# Substitutions in a nanobody directed at a TonB C-terminal domain-containing protein

Target, a bacterial TonB C-terminal domain-containing protein (possibly one domain of it): MKPSESIDMKGRLTLQKRNAAGELVEQVAADNSIMLSGRELVARMFIHKAIDPPIDPISYVAVGTGTTAVDPANTQLQTELFRKPINTIDPTQHVTTTSDKKIKLTISAELDFNEANGALTEAGLFNAANAGVMYNRVVFDPINKSTDFKLTLIWEIVF

Starting nanobody: EVQLLESGGGLVQAGDSLRLSCAASGRTFLIIIMGWFRQAPGKEREFVAAIIWSTGSTYYADSVKGRFTISRDNAKNTVYLQMNSLKPEDTAIYYCAALLLVIPSDGKGFYPKVYWGQGTQVTVSS

Backbone model:
Amino acid sequence: MKPSESIDMKGRLTLQKRNAAGELVEQVAADNSIMLSGRELVARMFIHKAIDPPIDPISYVAVGTGTTAVDPANTQLQTELFRKPINTIDPTQHVTTTSDKKIKLTISAELDFNEANGALTEAGLFNAANAGVMYNRVVFDPINKSTDFKLTLIWEIVF
Amino acid sequence: EVQLLESGGGLVQAGDSLRLSCAASGRTFLIIIMGWFRQAPGKEREFVAAIIWSTGSTYYADSVKGRFTISRDNAKNTVYLQMNSLKPEDTAIYYCAALLLVIPSDGKGFYPKVYWGQGTQVTVSS
């Protein structure tokens, strides 16, 4: 893909690990660079004969233990461990405009003490509880999730 | 949601130029991409050109590359299509389209959605 042929969508995932007392004990952040190509996105809207094909909302975060580098052709996590609905989005609080006039969407999800335990290294956004369409994928340095901790994912997406 | 109002269509001769405009109103701060599509009689709607709203990056169908130029005026929430060296094959209804970020009213998730204008006829006679 030539540089002039892709949407320059950027994101930053922050993972915050807290103990039972609510104290922040570890934080990992990673920039993600999976972009929907503007051409590919526009073409998908018109390959289907429907005027505006139904699209289920991107509403789940998945985490996994795969470490393969992010590839724009990825359709799933390498090794998915768990999926969680994202927290309710309030447009008045979670949609803002950056100083250079881009749309910034902030989404979050929380993995409880008994959820998604393992050495987490990847995350992705999906439009379904199972399978579905992956919006993006990020790979990050391992963060060890155990039953002693909750993990909060905060995903800032700039369009 | 947005409303899209196209203008500038008409009847021209082969080789002429024509400039289309599309003004967006409504929730325009959620626009990610604007673009143009066209549909000739008996054919499927096809992509013509697109512009990324924030960066100004442009994309063109091979059939119009070098002849058509898409541009924008962010202050007016307007996209333009400058069509040069028009051919009879360019005859079609031209539709403005805008891709927006949509958050459902219940706040559960987000998705892209394309909004369409009503179209403007361009006819190129030989």
């Amino acid at each position: 893909m030539k540089p002039s042929e892709s949407i320059d969508m950027k994101g930053r995932l922050t993972l915050q690990k807290r103990n039972a007392a609510g104290e922040l004990v570890e934080q990992v952040a990673a920039d993600n660079s999976i972009m929907l190509s503007g051409r590919e996105l526009v073409a998908r809207m018109f390959i289907h004969k429907a005027i505006d094909p139904p699209i289920d909302p991107i509403s789940y975060v998945a985490v996994g233990t795969g470490t393969t580098a992010v590839d724009p052709a990825n359709t799933q996590l390498q090794t998915e461990l768990f999926r969680k609905p994202i927290n309710t989005i309030d447009p008045t609080q979670h949609v803002t405009t950056t100083s250079d006039k881009k749309i910034k969407l902030t989404i979050s999800a929380e993995l409880d003490f008994n959820e998604a335990n393992g050495a987490l290294t990847e995350a992705g956004l999906f439009n379904a509880a199972n399978a579905g369409v992956m919006y993006n994928r990020v790979v990050f340095d391992p963060i060890n999730k155990s039953t002693d901790f909750k993990l909060t994912l905060i995903w800032e997406i700039v369009f | 949601e947005v409303q899209l109002l196209e203008s500038g269509g008409g009847l021209v001769q082969a080789g002429d130029s024509l400039r289309l405009s599309c003004a967006a109103s409504g929730r325009t701060f959620l626009i990610i991409i604007m673009g143009w599509f066209r549909q000739a009689p008996g054919k499927e709607r096809e992509f013509v050109a697109a512009i990324i709203w924030s960066t100004g990056s442009t994309y063109y169908a091979d059939s119009v590359k070098g002849r058509f130029t898409i541009s924008r005026d962010n202050a007016k929430n307007t996209v333009y299509l400058q069509m040069n060296s028009l051919k009879p094959e360019d005859t079609a209804i031209y539709y403005c389209a805008a891709l927006l970020l949509v958050i459902p009213s219940d706040g559960k998730g987000f998705y892209p959605k394309v909004y369409w204008g009503q179209g403007t006829q361009v006819t190129v006679s030989s």

The site is largely hydrophobic, combining the target's helical Val42, Met45 and Phe46 with its strand residues Ile58, Leu105, Ile107, Tyr135, Ile157 and Phe159 and loop residues Pro57 and Ile89. The nanobody's CDR3 loop supplies most of the contact, helped by CDR1, CDR2 and the framework. Numbering is sequential along each chain, rather than by an antibody scheme.

All structures and binding outcomes here come from computation, not measurement. Each round makes substitutions in the parent sequence, the best nanobody so far.

## Round 1: G109E and Y111K

Compared with the parent sequence, G109E with Y111K is predicted to bind far worse. No reliable pose emerges. In CDR3, Gly109 lies close to the target's Pro57, Ile58 and Ile89, and Tyr111 rests on that proline. Charged side chains plausibly suit this nonpolar surface poorly. Neither substitution is kept.

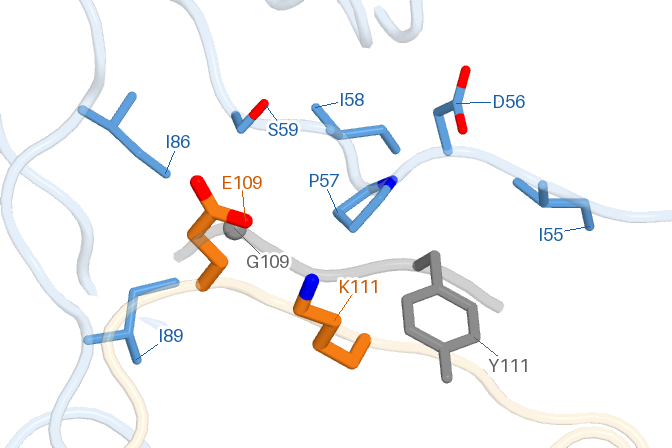
G109E and Y111K overlaid on the parent's pose near target Pro57, Ile58 and Ile89, with old side chains gray, new ones orange and target residues blue. These views use one predicted model apiece and draw its polar contacts as dashes; the text counts only contacts that most of the models share.

## Round 2: Y59F and F110L

The model suggests that Y59F with F110L leaves affinity about where it was. In CDR2, position 59 loses its hydroxyl and its hydrogen bond to the backbone of target Ser6, touching Met1 instead. In CDR3, Leu110 retains the backbone hydrogen bond to target Ile58 and most of phenylalanine's packing, but no longer reaches Tyr135 or Ile157. New contacts elsewhere, including binder Leu30 against target Leu105, may compensate. The parent stands.

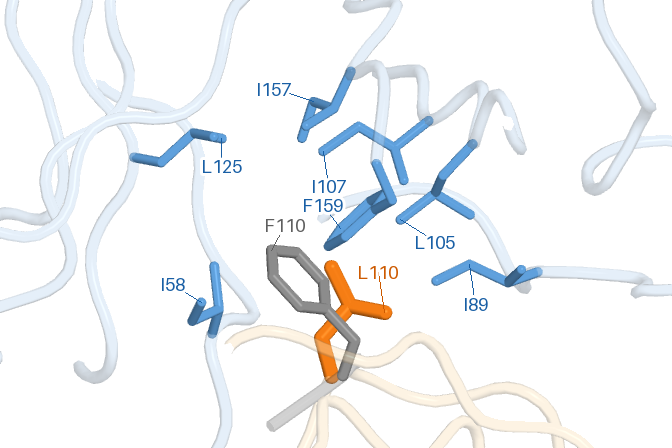
F110L among target Ile58, Ile89, Leu105 and Ile107.

## Round 3: L99E and Y111V

Binding-wise, the L99E/Y111V variant is predicted to be severely impaired. Its placement is uncertain. Glutamate would put a charge where CDR3's Leu99 meets target Leu41, and valine would remove the ring lying against target Pro57. Either could be costly, and both are discarded.

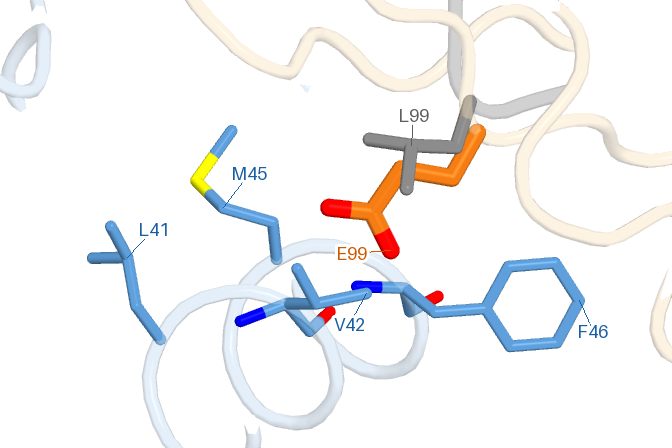
L99E beside target Leu41, Val42, Met45 and Phe46.

## Round 4: F29I, I32M, D106Y and F110I

Against the parent, F29I, I32M, D106Y and F110I together give much weaker predicted binding. The model finds no dependable pose. Phe29 and Asp106 only graze the target, whereas Ile32 in CDR1 meets target Phe159 and Phe110 fills a hydrophobic pocket. Isoleucine, branched next to the backbone, may fit that pocket less well than leucine, although its effect is not isolated. The set is dropped.

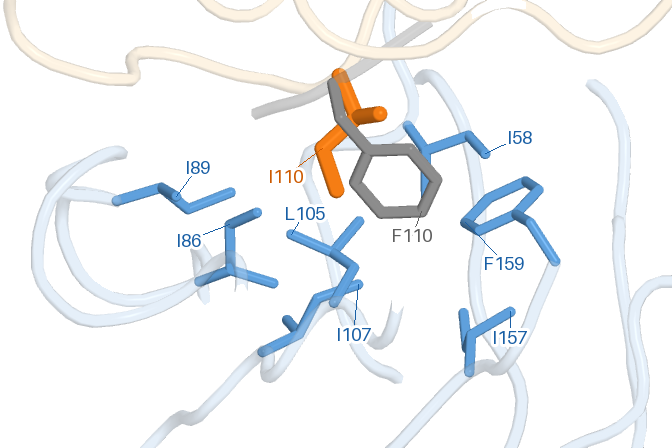
F110I with target Ile58, Ile89, Leu105 and Ile157.

## Round 5: F29L, I103L, P104R and G107Y

The model suggests that F29L, I103L, P104R and G107Y leave affinity lower than before. Leu29 makes no lasting contact. In CDR3, Leu103 still meets target Ile89 and Pro91, Arg104 still meets Pro57, and Tyr107 keeps the backbone hydrogen bond to Ile89 while adding contact with Pro91. These contacts do not explain the decline; replacing a proline and a glycine may disturb the loop's preferred shape. The parent is retained.

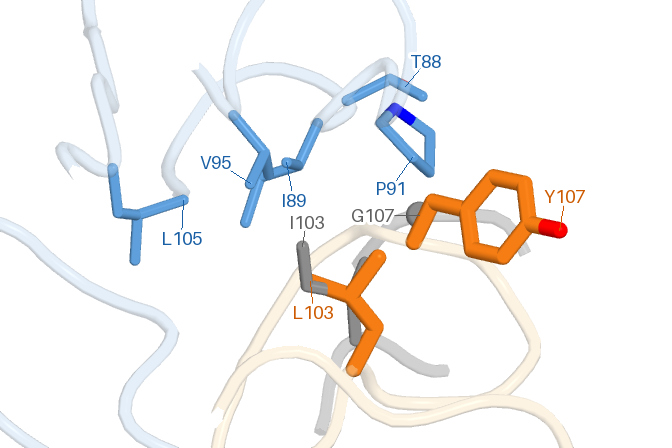
G107Y and I103L near target Thr88, Ile89 and Pro91.

## Round 6: I32N and G107V

For binding, the I32N/G107V variant is predicted to be greatly impaired. No convincing complex forms in the model. Asparagine offers a polar amide to target Phe159, while valine restricts the backbone where Gly107 hydrogen-bonds to target Ile89. Both are plausible liabilities, and neither goes forward.

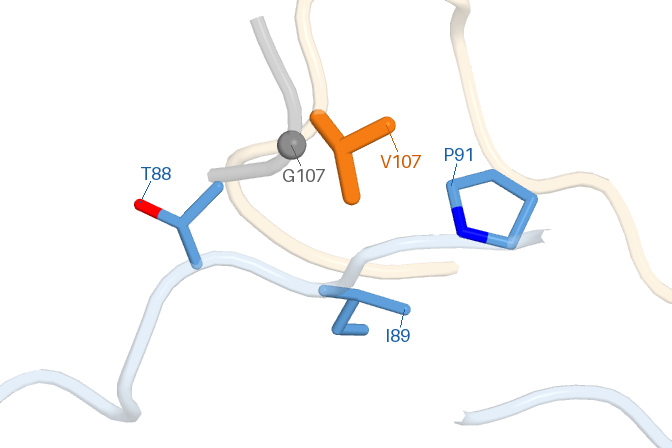
G107V beside target Thr88, Ile89 and Pro91.

## Round 7: Y59F and G107L

Relative to the parent, Y59F with G107L is predicted to bind worse. Phe59 again lacks the hydrogen bond to target Ser6. Leu107 adds packing on target Thr88 and Pro91, but binder Ile103 loses Pro91, as though displaced. Since Y59F appeared in a neutral pair earlier, G107L is the likelier cause. Both are rejected.

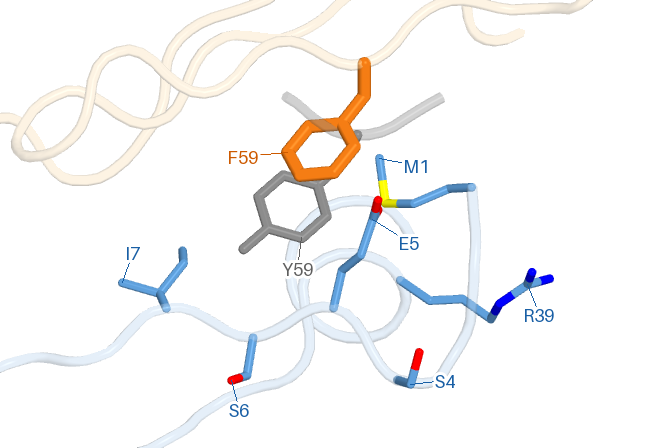
Y59F near target Met1, Glu5 and Ser6.

## Round 8: L99Y and G107D

The model suggests that L99Y with G107D leaves affinity far lower than before. Tyr99 gives up leucine's packing on target Leu41 and merely brushes Arg44 and Met45. Asp107 preserves the backbone hydrogen bond but brings a charge beside target Ile89, probably an unfavorable setting. The parent is unchanged.

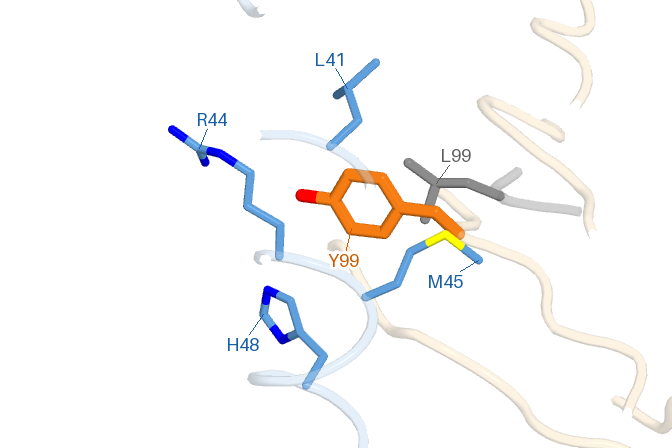
L99Y near target Leu41, Arg44 and Met45.

## Round 9: I33V, F110N, Y111F and V114E

Binding-wise, the variant with I33V, F110N, Y111F and V114E is expected to be severely impaired. It has no trustworthy pose. I33V trims a CDR1 contact with target Ile7, and Y111F keeps its ring. The more drastic changes, and likelier causes, put an amide into Phe110's pocket and a charge where CDR3's Val114 meets target Met45. None is kept.

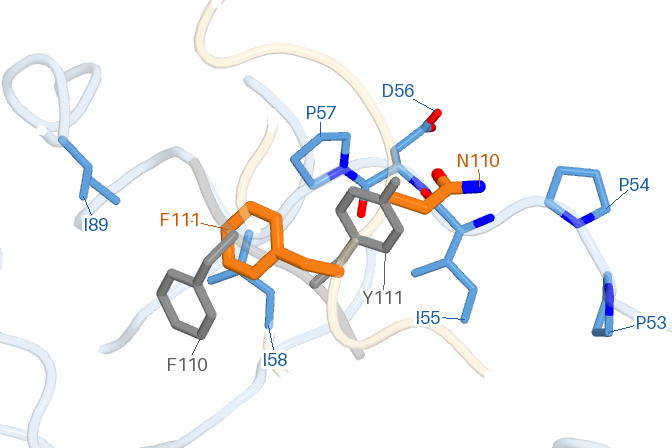
F110N and Y111F overlaid on the parent's pose near target Pro57, Ile58 and Ile89.

## Round 10: F29D and V114I

Compared with the parent, F29D with V114I is predicted to bind better. Ile114, one carbon larger than valine, keeps target Met45 and reaches Phe46, while binder Ile103 gains target Val95. Asp29 in CDR1 only skims target Thr97 and Ile103. Fuller hydrophobic packing is a reasonable explanation, though the substitutions are not separated. Both enter the parent sequence.

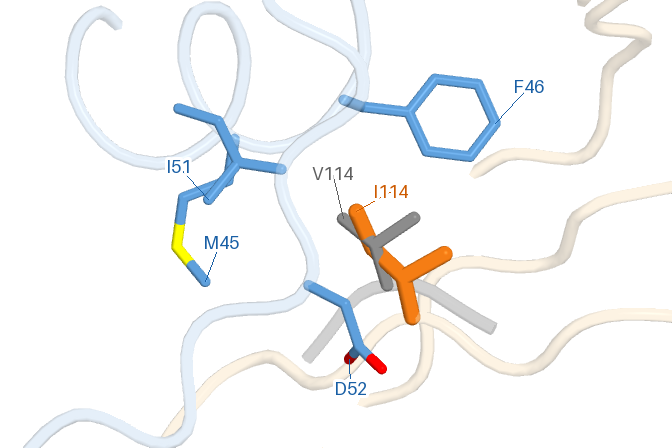
V114I beside target Met45 and Phe46.

## Round 11: L30K and G107Y

The model suggests that L30K with G107Y lowers affinity. Lys30 in CDR1 leans on target Val95, which leucine only grazed. Tyr107 retains its backbone hydrogen bond and covers target Thr88, Ile89 and Pro91. Added contact again brings no predicted benefit, consistent with a loop that prefers glycine here. Neither change is adopted.

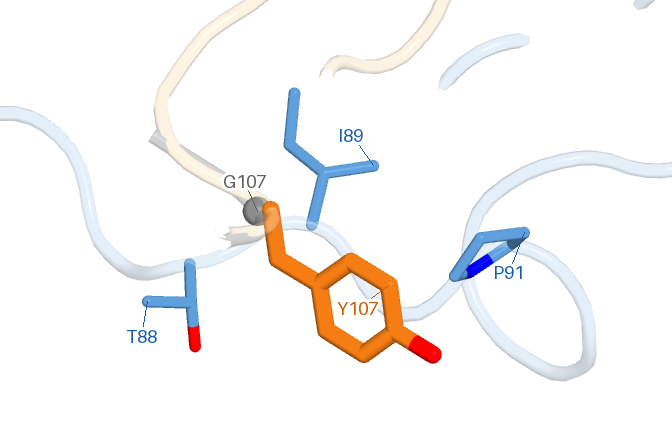
G107Y against target Thr88, Ile89 and Pro91.

## Round 12: L30R, I52L, L100S and P112F

In predicted binding, the variant with L30R, I52L, L100S and P112F is improved. In CDR3, Phe112 exchanges proline's contact with target Met45 for packing on Tyr135 and Phe159, while binder Phe110 loses contact with Phe159. Arg30 remains peripheral, Leu52 in CDR2 loosens its contact with target Ile7, and position 100 makes no lasting contact either way. The new aromatic packing is the most evident explanation, but credit belongs to the set. All four are carried forward.

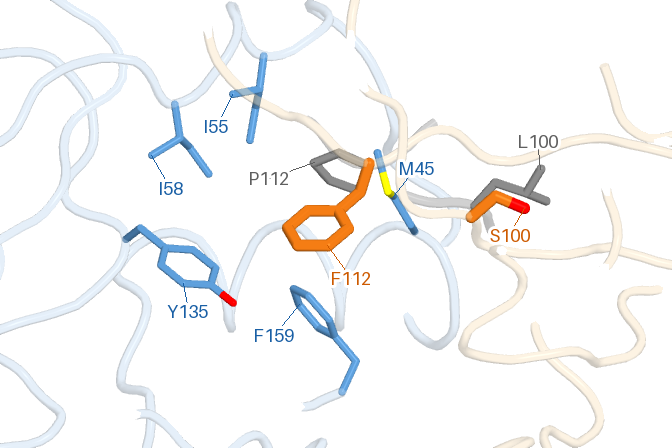
P112F and L100S, with target Met45, Tyr135 and Phe159.

## Round 13: D29F, R30I, I33L and L52I

Against the new parent, D29F, R30I, I33L and L52I give weaker predicted binding. Phe29 contributes no lasting contact, Ile52 remains marginal, and Ile30 gains target Val95 and Ile103. Position 33, by now resting on target Val42 and Phe46, trades Val42 for Ile7. Binder Ala50, Ile103 and Pro104 all lose packing, suggesting that the nanobody sits less well. The set is discarded.

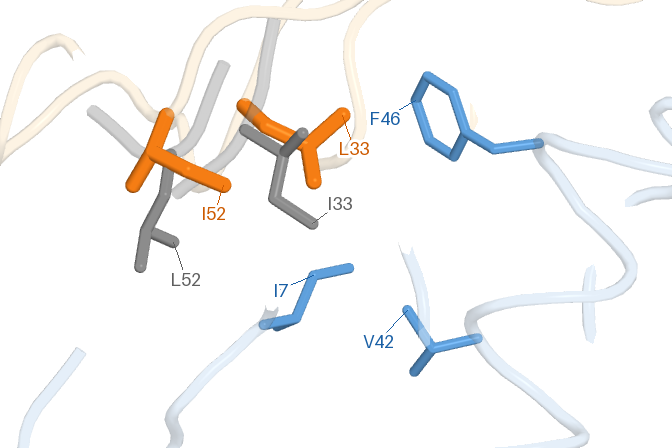
I33L and L52I near target Ile7, Val42 and Phe46.

## Round 14: I32L, F110L, F112L and I114V

The model suggests that I32L, F110L, F112L and I114V leave affinity much lower than before. Leu32 adds target Ile103, but Leu110 loses Tyr135 and Ile157, Leu112 makes only glancing contacts, and Val114 loses Phe46. Although F110L was tolerated earlier, shrinking these CDR3 side chains together probably leaves the surface underfilled. The parent stays.

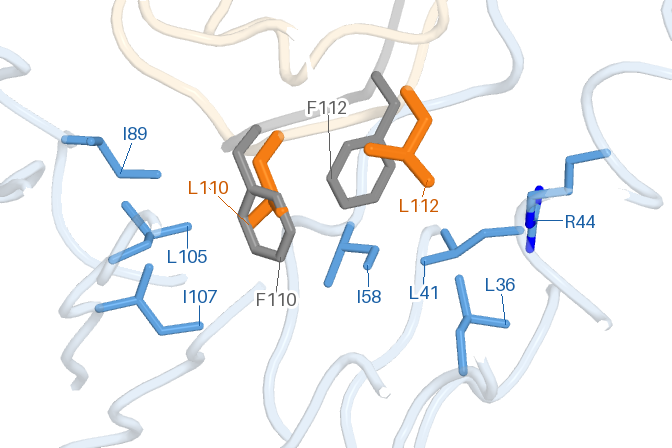
F110L and F112L, with target Leu41, Ile58, Ile89 and Leu105.

## Round 15: G109F, F110Y, F112L and I114L

Binding-wise, the variant with G109F, F110Y, F112L and I114L is predicted to be badly impaired. Its pose is unresolved. Phe109 would add bulk close to the target, and Tyr110 would bring a hydroxyl into a nonpolar pocket. The leucines remove the ring at 112 and reshape the side chain facing target Met45 and Phe46. Their effects cannot be separated, and none is kept.

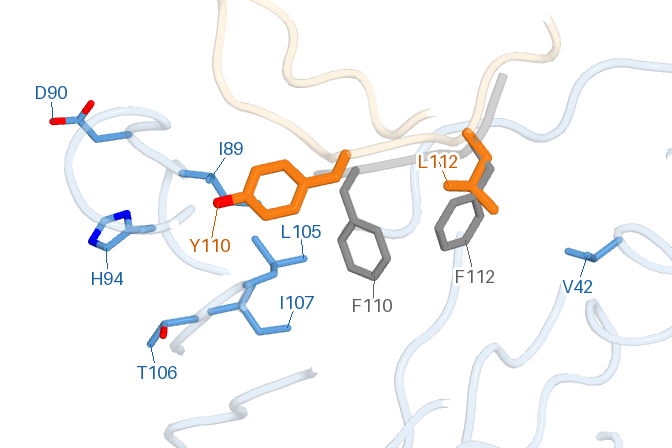
F110Y and F112L overlaid on the parent's pose, with target Val42, Ile89, Leu105 and Ile107.

## Round 16: S57I and K108R

Relative to the parent, S57I with K108R is predicted to bind about equally well. Position 57 in CDR2 has no lasting target contact with either side chain. Arg108 in CDR3 preserves lysine's charge and its light touch on target Pro57 and Ser59. Both positions appear peripheral, and the parent is retained.

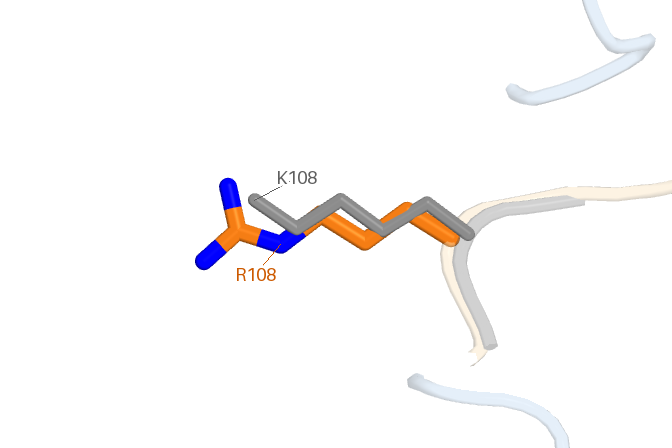
K108R, with no target residue near enough to draw.

## Round 17: A50V, L101W, G107L and K108G

The model suggests that A50V, L101W, G107L and K108G reduce affinity. Val50 in CDR2 keeps target Phe46, and Gly108 stays marginal. Trp101 extends leucine's contact with target Leu105 and Phe159 to Val95 and Ile103, and Leu107 reaches Pro91. Binder Ile103, however, loses both Val95 and Pro91, so the larger side chains may simply displace existing packing. All are rejected.

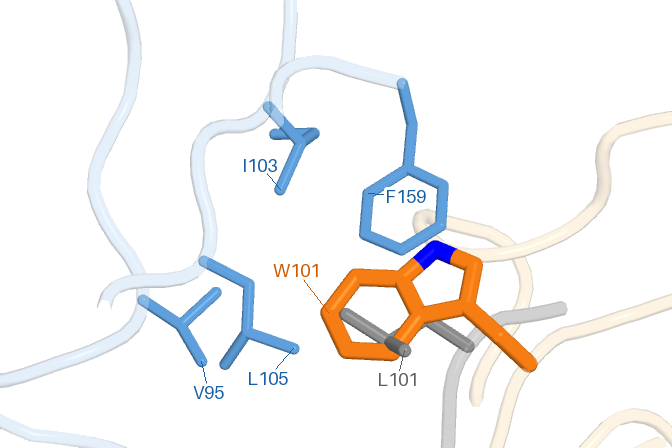
L101W among target Val95, Ile103, Leu105 and Phe159.

## Round 18: D106L, G109L, F112G and I114V

For binding, the variant with D106L, G109L, F112G and I114V is predicted to be severely impaired. No reliable pose is found. Leu106 replaces a charge near target Thr88, and Leu109 may crowd the approach to target Ile58. The other changes remove the ring against target Tyr135 and Phe159 and shorten the side chain reaching Phe46. The parent stands.

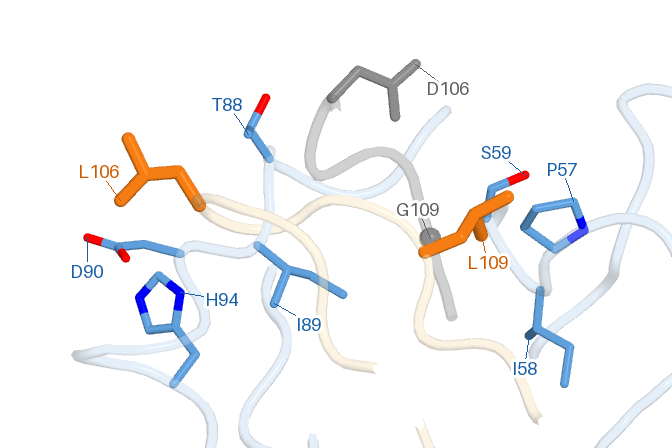
G109L and D106L overlaid on the parent's pose near target Pro57, Ile58, Thr88 and Ile89.

## The resulting design

The best design comes from round 12 and carries F29D, L30R, I52L, L100S, P112F and V114I. It is predicted to bind far better than the starting nanobody, with a confidently modelled interface.

Final sequence: EVQLLESGGGLVQAGDSLRLSCAASGRTDRIIIMGWFRQAPGKEREFVAAILWSTGSTYYADSVKGRFTISRDNAKNTVYLQMNSLKPEDTAIYYCAALSLVIPSDGKGFYFKIYWGQGTQVTVSS

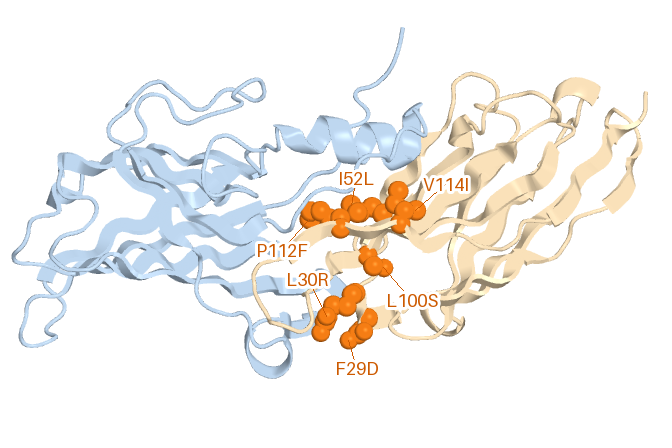
The final complex, with the target pale blue, the nanobody pale orange and the changed side chains as orange spheres.

## What this target wants

The predictions favor a closely fitted hydrophobic CDR3. Phe110 occupies the pocket lined by target Ile58, Ile89, Leu105, Tyr135 and Ile157; leucine there is tolerated in only one of the combinations tried. An aromatic ring at 112 suits target Tyr135 and Phe159, and isoleucine at 114 spans Met45 and Phe46.

Nonpolar side chains complete the interface. Binder Ile33, Phe37, Ala50 and Leu99 surround target Phe46; Ile32 and Leu101 meet target Phe159; Ile103 meets target Ile89, Pro91 and Val95; and Pro104 and Tyr111 cover target Pro57. Backbone hydrogen bonds join binder Gly107 to target Ile89 and binder Phe110 to target Ile58.

The predictions also favor keeping Gly107 and Gly109: every variant replacing either fares worse, though always alongside other substitutions. They argue against polar or charged groups at the packed positions, against shrinking several central side chains together, and against bulk that displaces a neighbor's contacts. Polar residues are better placed at the margins, as at binder positions 29, 30 and 100.